# Notebook: A Two-Helix Minibinder Against an Hpt Domain

The target is the Hpt domain protein from Marinomonas spartinae, shown here as a sequence that may be one domain of it. Hpt domains relay phosphate groups in bacterial signalling.

Target sequence: MSEIDQNALSSLITMLDKNMVNEVRLVFEQDCQEKMALLEFAWEQQDLATVAEICHALKSSSGNLALLSLSKDFEMLEKAARKAQTEHFPLPNNLNAIKAHVSRALNDLNVYFEQTH

The binder is a 66-residue minibinder with two helices and a short acidic tail.

Starting design: QEAARKFLISIIKELRREIDILKTAIKKAKGGKDVRELRRKLRRVRRIYRLAILVFLEFFGDDDDD

Predicted complex (target, then binder):
């Protein structure tokens, strides 16, 4: 529950319904796992433009699924990648923190939707 | 922009309705070729539904308020 913004989640459930939001969550989980693999590869290659684009997409999708803390982390990472690109320095390879945050957020979503339908 | 978001939400809801109709039709079918054709259509509609959700997640919403 700590990774989920309750007000944002309530707004999303109002627009769709809880069952449809659960289906949106399942789509997000698969997409997030795919994009995290691409992010790791782009980071290893120091493809900073691709890093920034992937972070921008994950900022948007996590925010739309009420994961506002995770969304903020991707925003900060996007800004760091664009700054490194503009100023011509490499990003350190330190993906562990964002991977741990993704894991906590995905777990909190799973717990939320497994409790009740 | 707002109109496009509302239109996409309406498409997602309609695709969900179509999925429910196909599931009901599969329950009522006697089997054989009719069930296989319904299940193939259900798979295609579910793929479109998933893509519509991805567009909603990545390109529309309130995340640009920052």
């Amino acid at each position: 529950m700590s990774e989920i913004d309750q007000n944002a989640l309530s707004s999303l459930i109002t627009m769709l319904d809880k069952n449809m939001v659960n289906e949106v969550r399942l789509v997000f989980e698969q997409d997030c796992q795919e994009k995290m693999a691409l992010l790791e590869f782009a980071w290893e290659q120091q493809d900073l433009a691709t890093v920034a684009e992937i972070c921008h997409a994950l900022k948007s999708s996590s925010g739309n699924l009420a994961l506002l803390s995770l969304s903020k982390d991707f925003e900060m990472l996007e800004k760091a990648a664009r700054k490194a690109q503009t100023e011509h320095f490499p990003l350190p390879n330190n993906l562990n923190a964002i991977k741990a945050h993704v894991s906590r957020a995905l777990n909190d979503l799973n717990v939320y939707f497994e409790q009740t339908h | 922009q707002e109109a496009a978001r509302k239109f996409l939400i309406s498409i997602i809801k309609e695709l969900r309705r179509e999925i429910d109709i196909l599931k009901t039709a599969i329950k009522k079918a006697k089997g054989g070729k009719d069930v296989r054709e319904l299940r193939r259509k259900l798979r295609r509609v579910r793929r479109i539904y998933r893509l519509a959700i991805l567009v909603f997640l990545e390109f529309f919403g309130d995340d640009d308020d920052d």

The site lies on two helical stretches of the target. The first, L12 to K35, offers a greasy strip (L12, M15, L16, M20, V24, V27, F28) edged with charge (E23, D31, K35). The second, H56 to L65, is more polar, with K59, S60, S61 and N64. Binder helix 1 lies along the early part of this surface, and helix 2 spans both stretches.

Every structure and every verdict below is computed; nothing here has been tested at the bench. Each candidate is compared with the current lead, which at first is the starting design.

## 1. R16K + L54F

R16, on binder helix 1, rests on target M20 and forms a salt bridge with E23. L54, on helix 2, sits against V27 and D31. The substitutions keep the positive charge at 16 and put a larger aromatic ring at 54.

Model output for R16K + L54F: impaired binding to the target. The lead stays. Neither new side chain settles into a reliable modelled position, so the contacts don't explain the result. The bulk of phenylalanine may be hard to fit at 54, but the pair is not separated here.

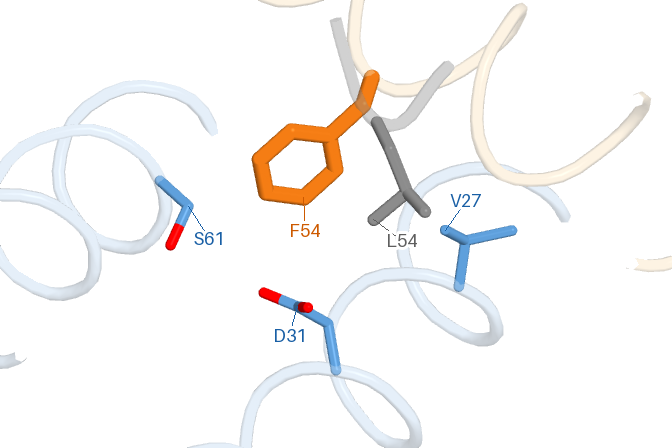
Close-up of L54F near target residues V27, D31 and S61, with the old side chain gray, the new one orange and the target's residues blue. The close-ups each come from a single predicted structure, whose polar contacts are dashed; the text follows the consensus of the predictions, so the two can differ.

## 2. I53N + L54K

Both residues are neighbours on helix 2. I53 fills the space beside target V24 and V27, while L54 covers V27 and approaches D31. The candidate replaces two greasy side chains with a polar one and a charged one.

Predicted binding after I53N + L54K is weaker, and the lead is unchanged. The model gives no trustworthy placement for N53 or K54. A likely reason is that polar groups are poor company for two valines, even with D31 nearby to attract a lysine.

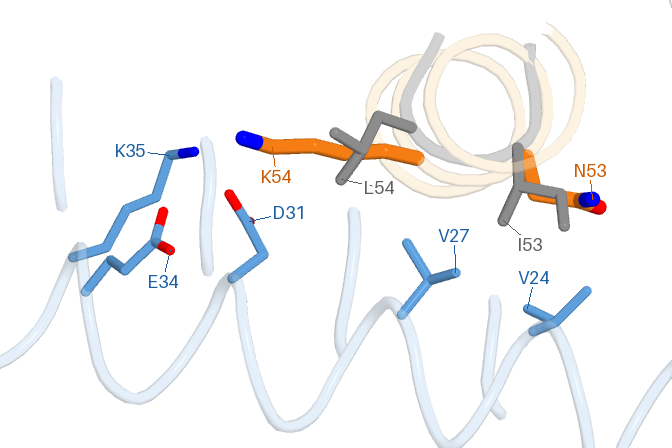
Close-up of I53N and L54K, laid onto the earlier design's pose, with target residues V24, V27, D31, E34 and K35.

## 3. K13R + Y49R + E58R

K13, on helix 1, hydrogen-bonds to the backbone of target M15 and lies over L16 and M20. Y49, on helix 2, hydrogen-bonds to E23. E58, near the end of helix 2, pairs with K35 although the like-charged D31 is close. All three become arginine.

In terms of binding, the triple substitution is predicted to be a step backward from the current lead, which stands. None of the arginines has a dependable pose. At 58 the swap would place positive charge near K35, a plausible source of repulsion, though the three changes can't be told apart.

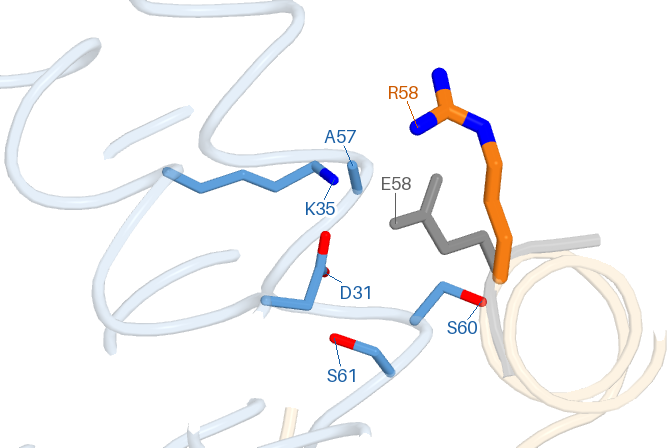
Close-up of E58R, laid onto the earlier design's pose, with target residues D31, K35, A57, S60 and S61.

## 4. K13E + Y49F + D66I

K13 and Y49 hold the contacts just described, with M15, L16 and M20 and with E23. D66 ends the tail and has no steady contact with the target. Here lysine turns acidic, tyrosine loses its hydroxyl, and the last aspartate becomes greasy.

With the current lead as the baseline, this candidate is expected to lower affinity for the target, so it is set aside. The new side chains are not placed with confidence. One inference is that phenylalanine cannot replace tyrosine's hydrogen bond to E23, but the model doesn't isolate that loss.

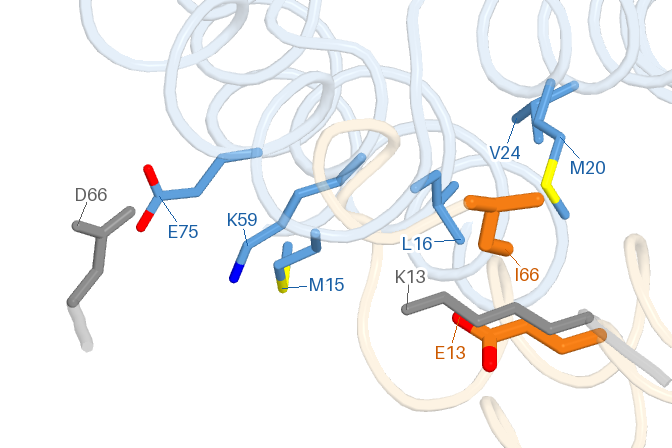
Close-up of K13E and D66I, laid onto the earlier design's pose, with target residues M15, L16, M20, V24, K59 and E75.

## 5. I12M

I12 sits on helix 1 and only grazes target M20. This single substitution exchanges a branched greasy side chain for a longer, unbranched one.

Swapping in M12 is predicted to leave the binder a far stronger binder of the target, and I12M becomes the current lead. M12 now lies firmly against M20. Its extra length probably lets it reach a greasy neighbour that isoleucine only brushed, and because nothing else changes, the gain belongs to this position.

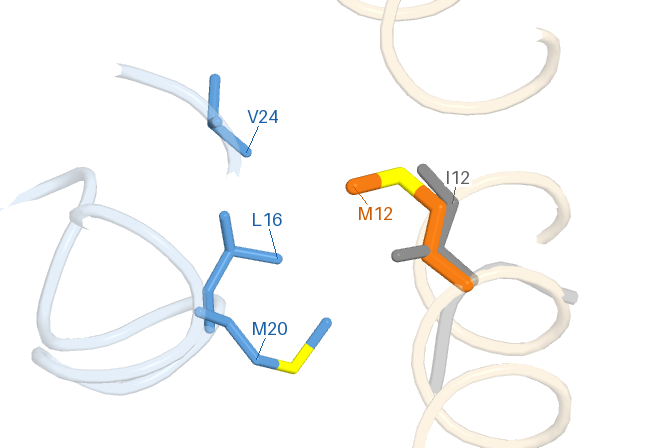
Close-up of I12M with target residues L16, M20 and V24.

## 6. R16K + F60D

In the lead, R16 lies along target E23 and forms a salt bridge with it. F60, in the loop after helix 2, hydrogen-bonds to N64 through its backbone. The candidate brings back lysine at 16, this time with an acidic residue at 60.

With R16K + F60D in place, the binder is predicted to outperform the current lead, and both substitutions are carried forward. K16 keeps the contact and the salt bridge with E23. D60 merely skims H56 and S60. Elsewhere, M12 gains L16, F56 gains V24, and the backbone of F59 now bonds to N64, while the backbones of L57 and E58 lose bonds to S60. Retained charge may explain why lysine is tolerated at 16, but the credit can't be divided.

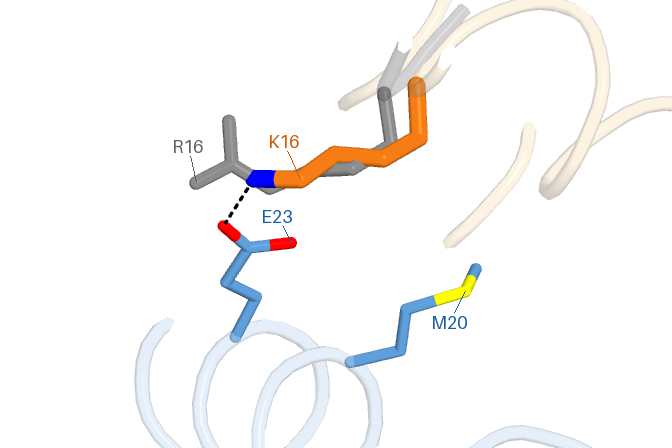
Close-up of R16K with target residues M20 and E23.

## 7. L57A

L57, on helix 2, touches target V24, F28 and S61, and its backbone hydrogen-bonds to S61 and N64. Alanine trims the side chain to a single methyl group.

Model output for L57A: strongly impaired binding to the target. The lead holds. A57 has no reliable modelled pose, but the change stands alone, so the loss is tied to this residue. Alanine is probably too small to cover V24 and F28.

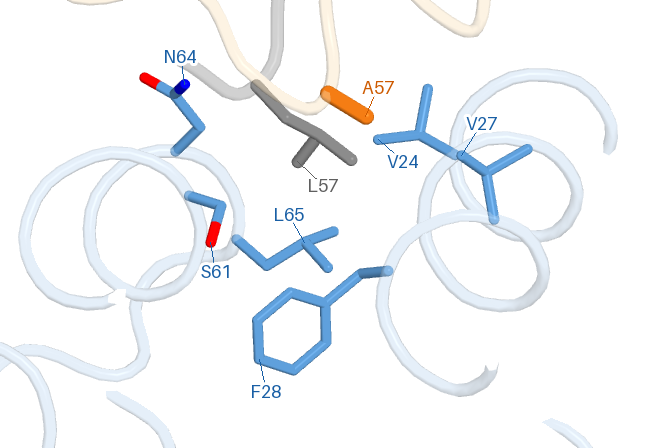
Close-up of L57A with target residues V24, V27, F28, S61, N64 and L65.

## 8. I53V + L57I + D60S

I53 sits against target V24 and V27, L57 has the contacts listed in the previous entry, and D60 skims H56 and S60. The first two substitutions stay greasy but alter size or branching; the third removes a charge.

Predicted binding after this triple change is much weaker, and the lead remains. V53 keeps both valine contacts. I57 still meets F28 and S61 and keeps its backbone bond to N64, but loses V24 and the backbone bond to S61. S60 just grazes N64. The different shape of isoleucine may suit the spot less well, though three edits share the result.

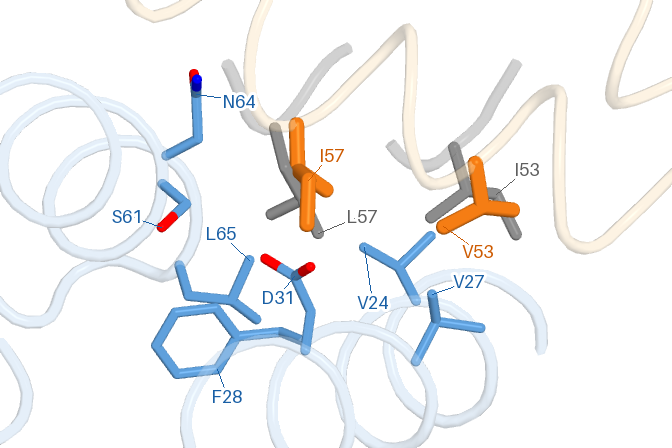
Close-up of L57I and I53V with target residues V24, V27, F28, D31, S61, N64 and L65.

## 9. L54E + D60K

L54 covers target V27 and D31 from helix 2, and D60 lies loosely by H56 and S60 in the loop. One substitution introduces a negative charge, and the other reverses one.

In terms of binding, L54E + D60K is predicted to be a step backward from the current lead, which is kept. E54 now only skirts V27, and K60 does the same with H56. Glutamate is a doubtful choice beside D31, since like charges repel, but the effect of each edit is unresolved.

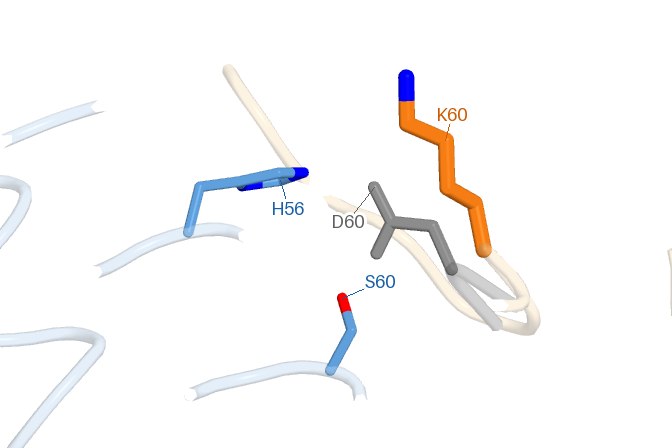
Close-up of D60K with target residues H56 and S60.

## 10. K16M + L57F + E58A

K16 pairs with target E23, L57 fills the area by V24, F28 and S61, and E58 pairs with K35. The candidate removes both charges and enlarges the central greasy side chain.

With the current lead as the baseline, these substitutions are predicted to lower affinity sharply, and they are dropped. No new side chain is confidently placed. Neither methionine nor alanine can form the salt bridges that K16 and E58 made, which is a reasonable partial explanation.

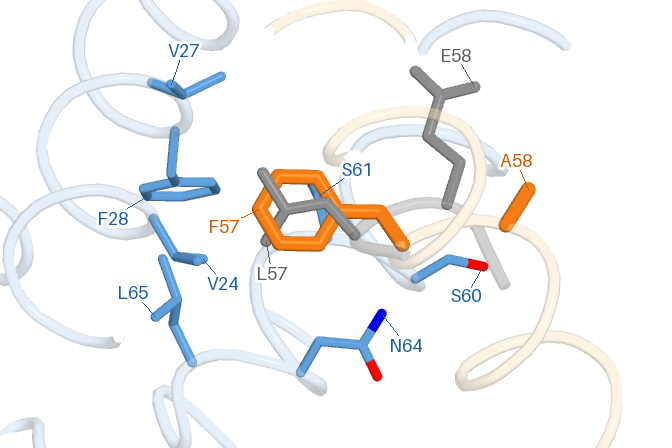
Close-up of L57F and E58A with target residues V24, V27, F28, S60, S61, N64 and L65.

## 11. Y49M + I53L

Y49 lies against target E23 and hydrogen-bonds to it; I53 sits by V24 and V27. Both are on helix 2, and both become flexible greasy residues.

Swapping in Y49M + I53L is expected to leave the binder a much weaker binder of the target, so the lead stands. M49 shifts to M20, and L53 touches E23 as well as both valines. F56 gains L16 and D65 gains a salt bridge with K59, yet K16 loses its salt bridge with E23. Methionine cannot supply tyrosine's hydrogen bond, so E23 probably goes less well satisfied.

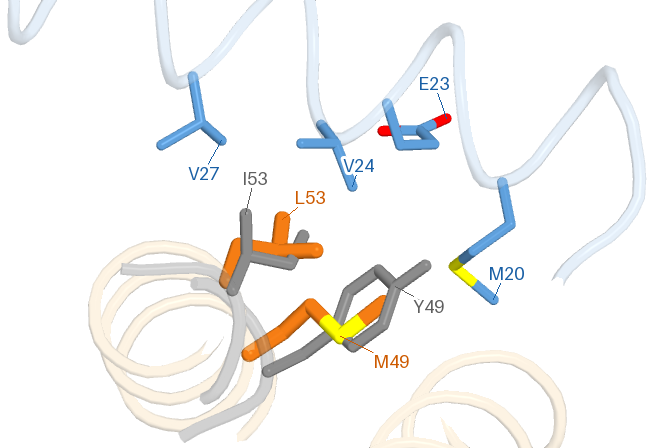
Close-up of I53L and Y49M with target residues M20, E23, V24 and V27.

## 12. Y49K + L57N

The same tyrosine, bonded to target E23, becomes a lysine, and L57, set against V24, F28 and S61, becomes a polar asparagine.

With Y49K + L57N in place, the binder is predicted to fall far behind the current lead, which doesn't change. Neither residue gets a dependable pose. Lysine could in principle attract E23, so the likelier weakness is asparagine's polarity next to V24 and F28, though this candidate can't prove it.

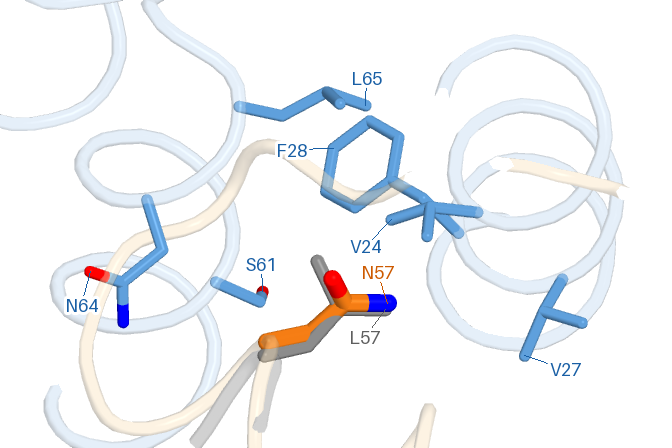
Close-up of L57N, laid onto the earlier design's pose, with target residues V24, V27, F28, S61, N64 and L65.

## 13. K16L + D62Y

K16 forms its salt bridge with target E23. D62, in the tail, hovers near K59 without a firm contact. The candidate puts leucine on helix 1 and tyrosine in the tail.

Model output for K16L + D62Y: impaired binding to the target. The lead is retained. L16 moves onto M20, and Y62 finds no steady partner. F56 gains target L16, but M12 loses it, Y49 loses its bond to E23, and the F56 backbone loses N64. Leucine has no charge to offer E23, a probable part of the cost.

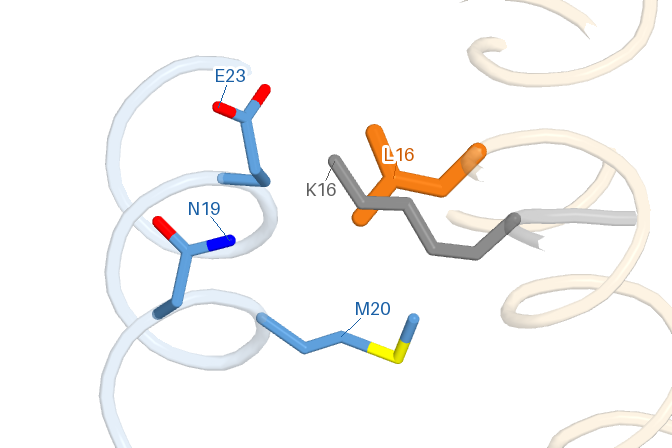
Close-up of K16L with target residues N19, M20 and E23.

## 14. K16P

Position 16 is now changed alone: the lysine that pairs with target E23 becomes proline.

Predicted binding after K16P is weaker, and the lead remains. P16 only brushes M20. K13 loses both M20 and its hydrogen bond to the M15 backbone, and Y49 loses E23. New contacts, R50 with E34 and F56 with L16, do not make up for this in the prediction. Uncharged proline can't replace the salt bridge, which fits the loss.

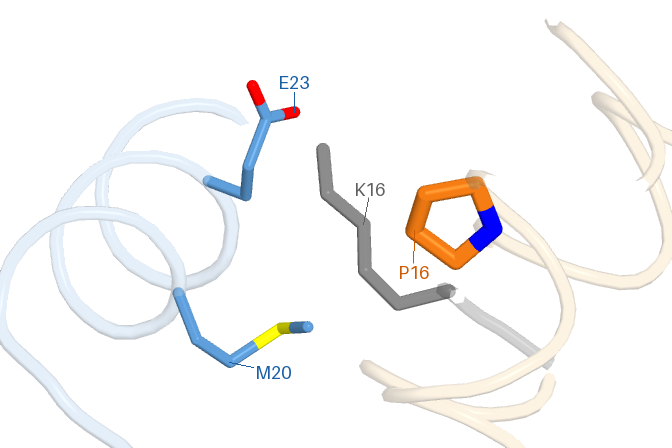
Close-up of K16P with target residues M20 and E23.

## 15. L54E + L57V

L54 rests on target V27 and D31; L57 touches V24, F28 and S61, with backbone bonds to S61 and N64. Glutamate returns at 54, alongside a shorter greasy side chain at 57.

In terms of binding, L54E + L57V is predicted to be a step backward from the current lead, so neither is kept. E54 again only skirts V27. V57 reaches V27 and F28 and keeps the backbone bond to N64, but gives up V24 and S61. R50 also loses V27 and Q30. Valine's smaller size may leave the area underfilled.

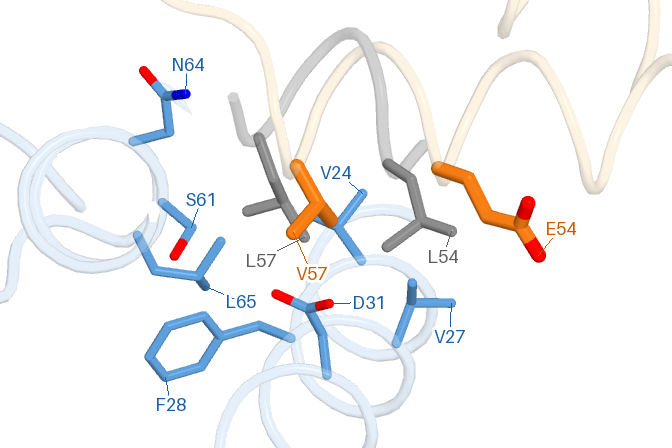
Close-up of L57V and L54E with target residues V24, V27, F28, D31, S61, N64 and L65.

## 16. R5N + I53T

R5, near the start of helix 1, lightly touches target L12, M15 and N64. I53 sits by V24 and V27. Both substitutions give small, uncharged polar side chains.

With the current lead as the baseline, R5N + I53T is predicted to lower affinity by a large margin, and the lead stays. Neither side chain is placed reliably. Threonine's hydroxyl is probably unwelcome between valines, but R5N may contribute.

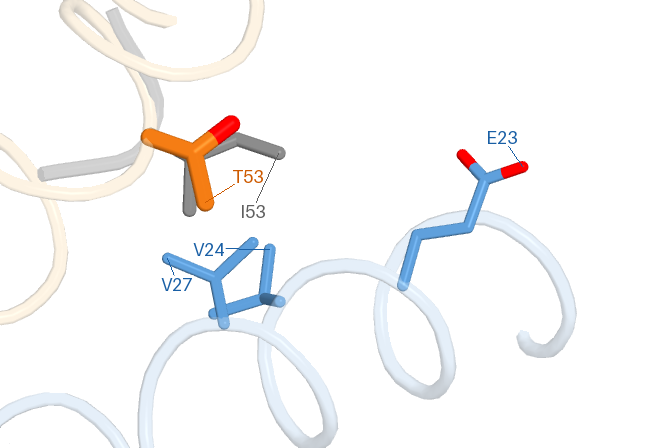
Close-up of I53T, laid onto the earlier design's pose, with target residues E23, V24 and V27.

## 17. R5Y + K13I

R5 has the same light contacts with target L12, M15 and N64. K13 bonds to the M15 backbone and lies over L16 and M20. Both positive charges on helix 1 are replaced, one by an aromatic residue and one by a greasy branched one.

Swapping in R5Y + K13I is predicted to leave the binder a stronger binder of the target, and the pair enters the current lead. Y5 now rests on M15, and I13 keeps L16 and M20, while I9 loses M15. Greasy side chains plausibly suit this methionine- and leucine-rich strip better, even without lysine's hydrogen bond. The two edits are not separated.

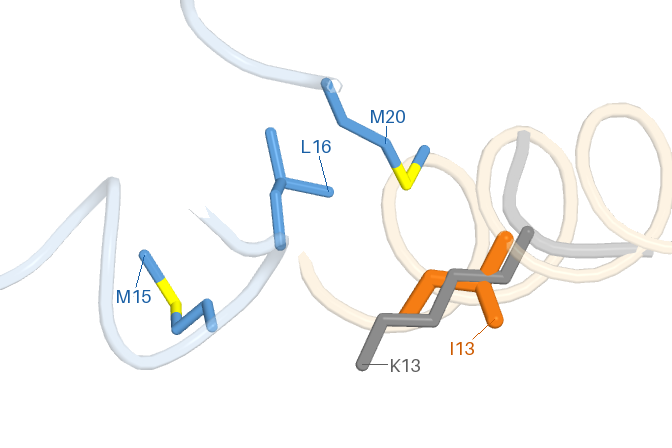
Close-up of K13I with target residues M15, L16 and M20.

## 18. M12L + F59Y + G61P

M12 touches target L16 from helix 1. F59, in the loop, hydrogen-bonds to N64 through its backbone, and G61 has no steady contact. The candidate changes one greasy residue for another, adds a hydroxyl at 59, and places proline at 61.

With these three substitutions in place, the binder is predicted to outperform the current lead, and all three are kept. L12 still meets L16, Y59 keeps its backbone bond, and P61 touches nothing steadily. D60 gains a salt bridge with K59, while K16 loses some contact with E23. The new opposite-charge pair may help, but such small shifts don't fully explain the gain.

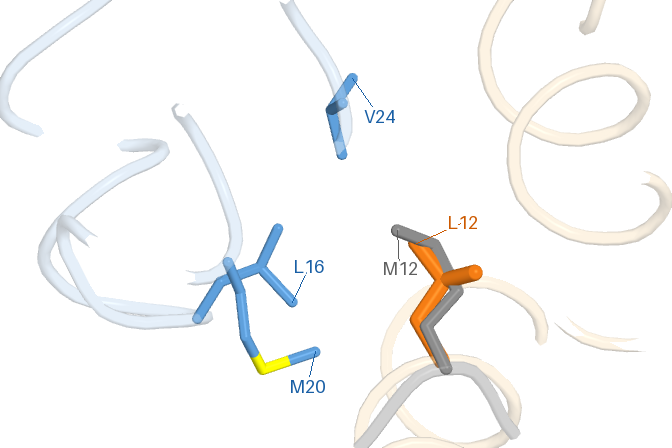
Close-up of M12L with target residues L16, M20 and V24.

## The final lead

The last candidate is the best overall, and is predicted to bind far better than the starting design. It differs by R5Y, I12L, K13I, R16K, F59Y, F60D and G61P.

Final design: QEAAYKFLISILIELKREIDILKTAIKKAKGGKDVRELRRKLRRVRRIYRLAILVFLEYDPDDDDD

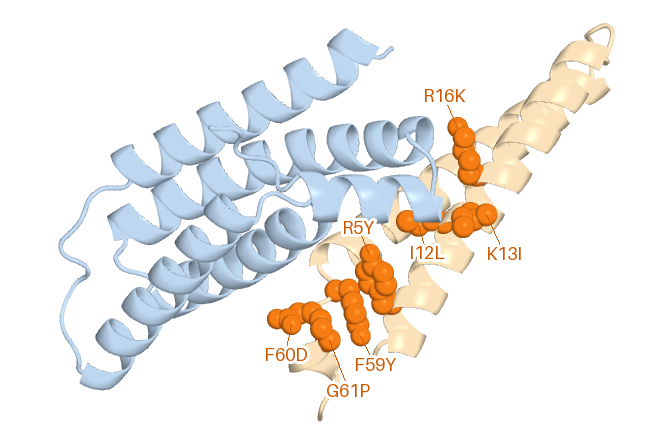
The whole final complex, with the target pale blue, the binder pale orange, and the side chains that differ from the start as orange spheres.

## What this target wants from a binder

The predictions favor a greasy face on helix 1 against target M15, L16 and M20. Position 12 gives the clearest gain, since I12M helps by itself; leucine there also sits in the best design, but arrived with other edits. Isoleucine at 13 and tyrosine at 5 look favorable as a pair, while arginine or glutamate at 13 appears only in weaker candidates.

Position 16 should carry a positive charge for E23. Proline alone is predicted to hurt, and leucine and methionine appear only in losing combinations. Lysine lost once beside L54F and succeeded beside F60D, so its own effect remains open.

On helix 2, L57 is the best-supported anchor. Alanine alone is predicted to be very costly, and isoleucine, valine, phenylalanine and asparagine all sit in losing combinations. I53 and L54 also look best left greasy and unchanged beside V24 and V27, though every test there was shared. Y49, bonded to E23, and E58, paired with K35, deserve the same caution: no replacement tried at either is in a winning candidate.

In the loop, aspartate at 60 is the favored choice so far, with K59 as its partner in the final model. What to avoid, on these predictions, is polar or charged side chains against the valines, a shortened residue at 57, and the loss of positive charge facing E23.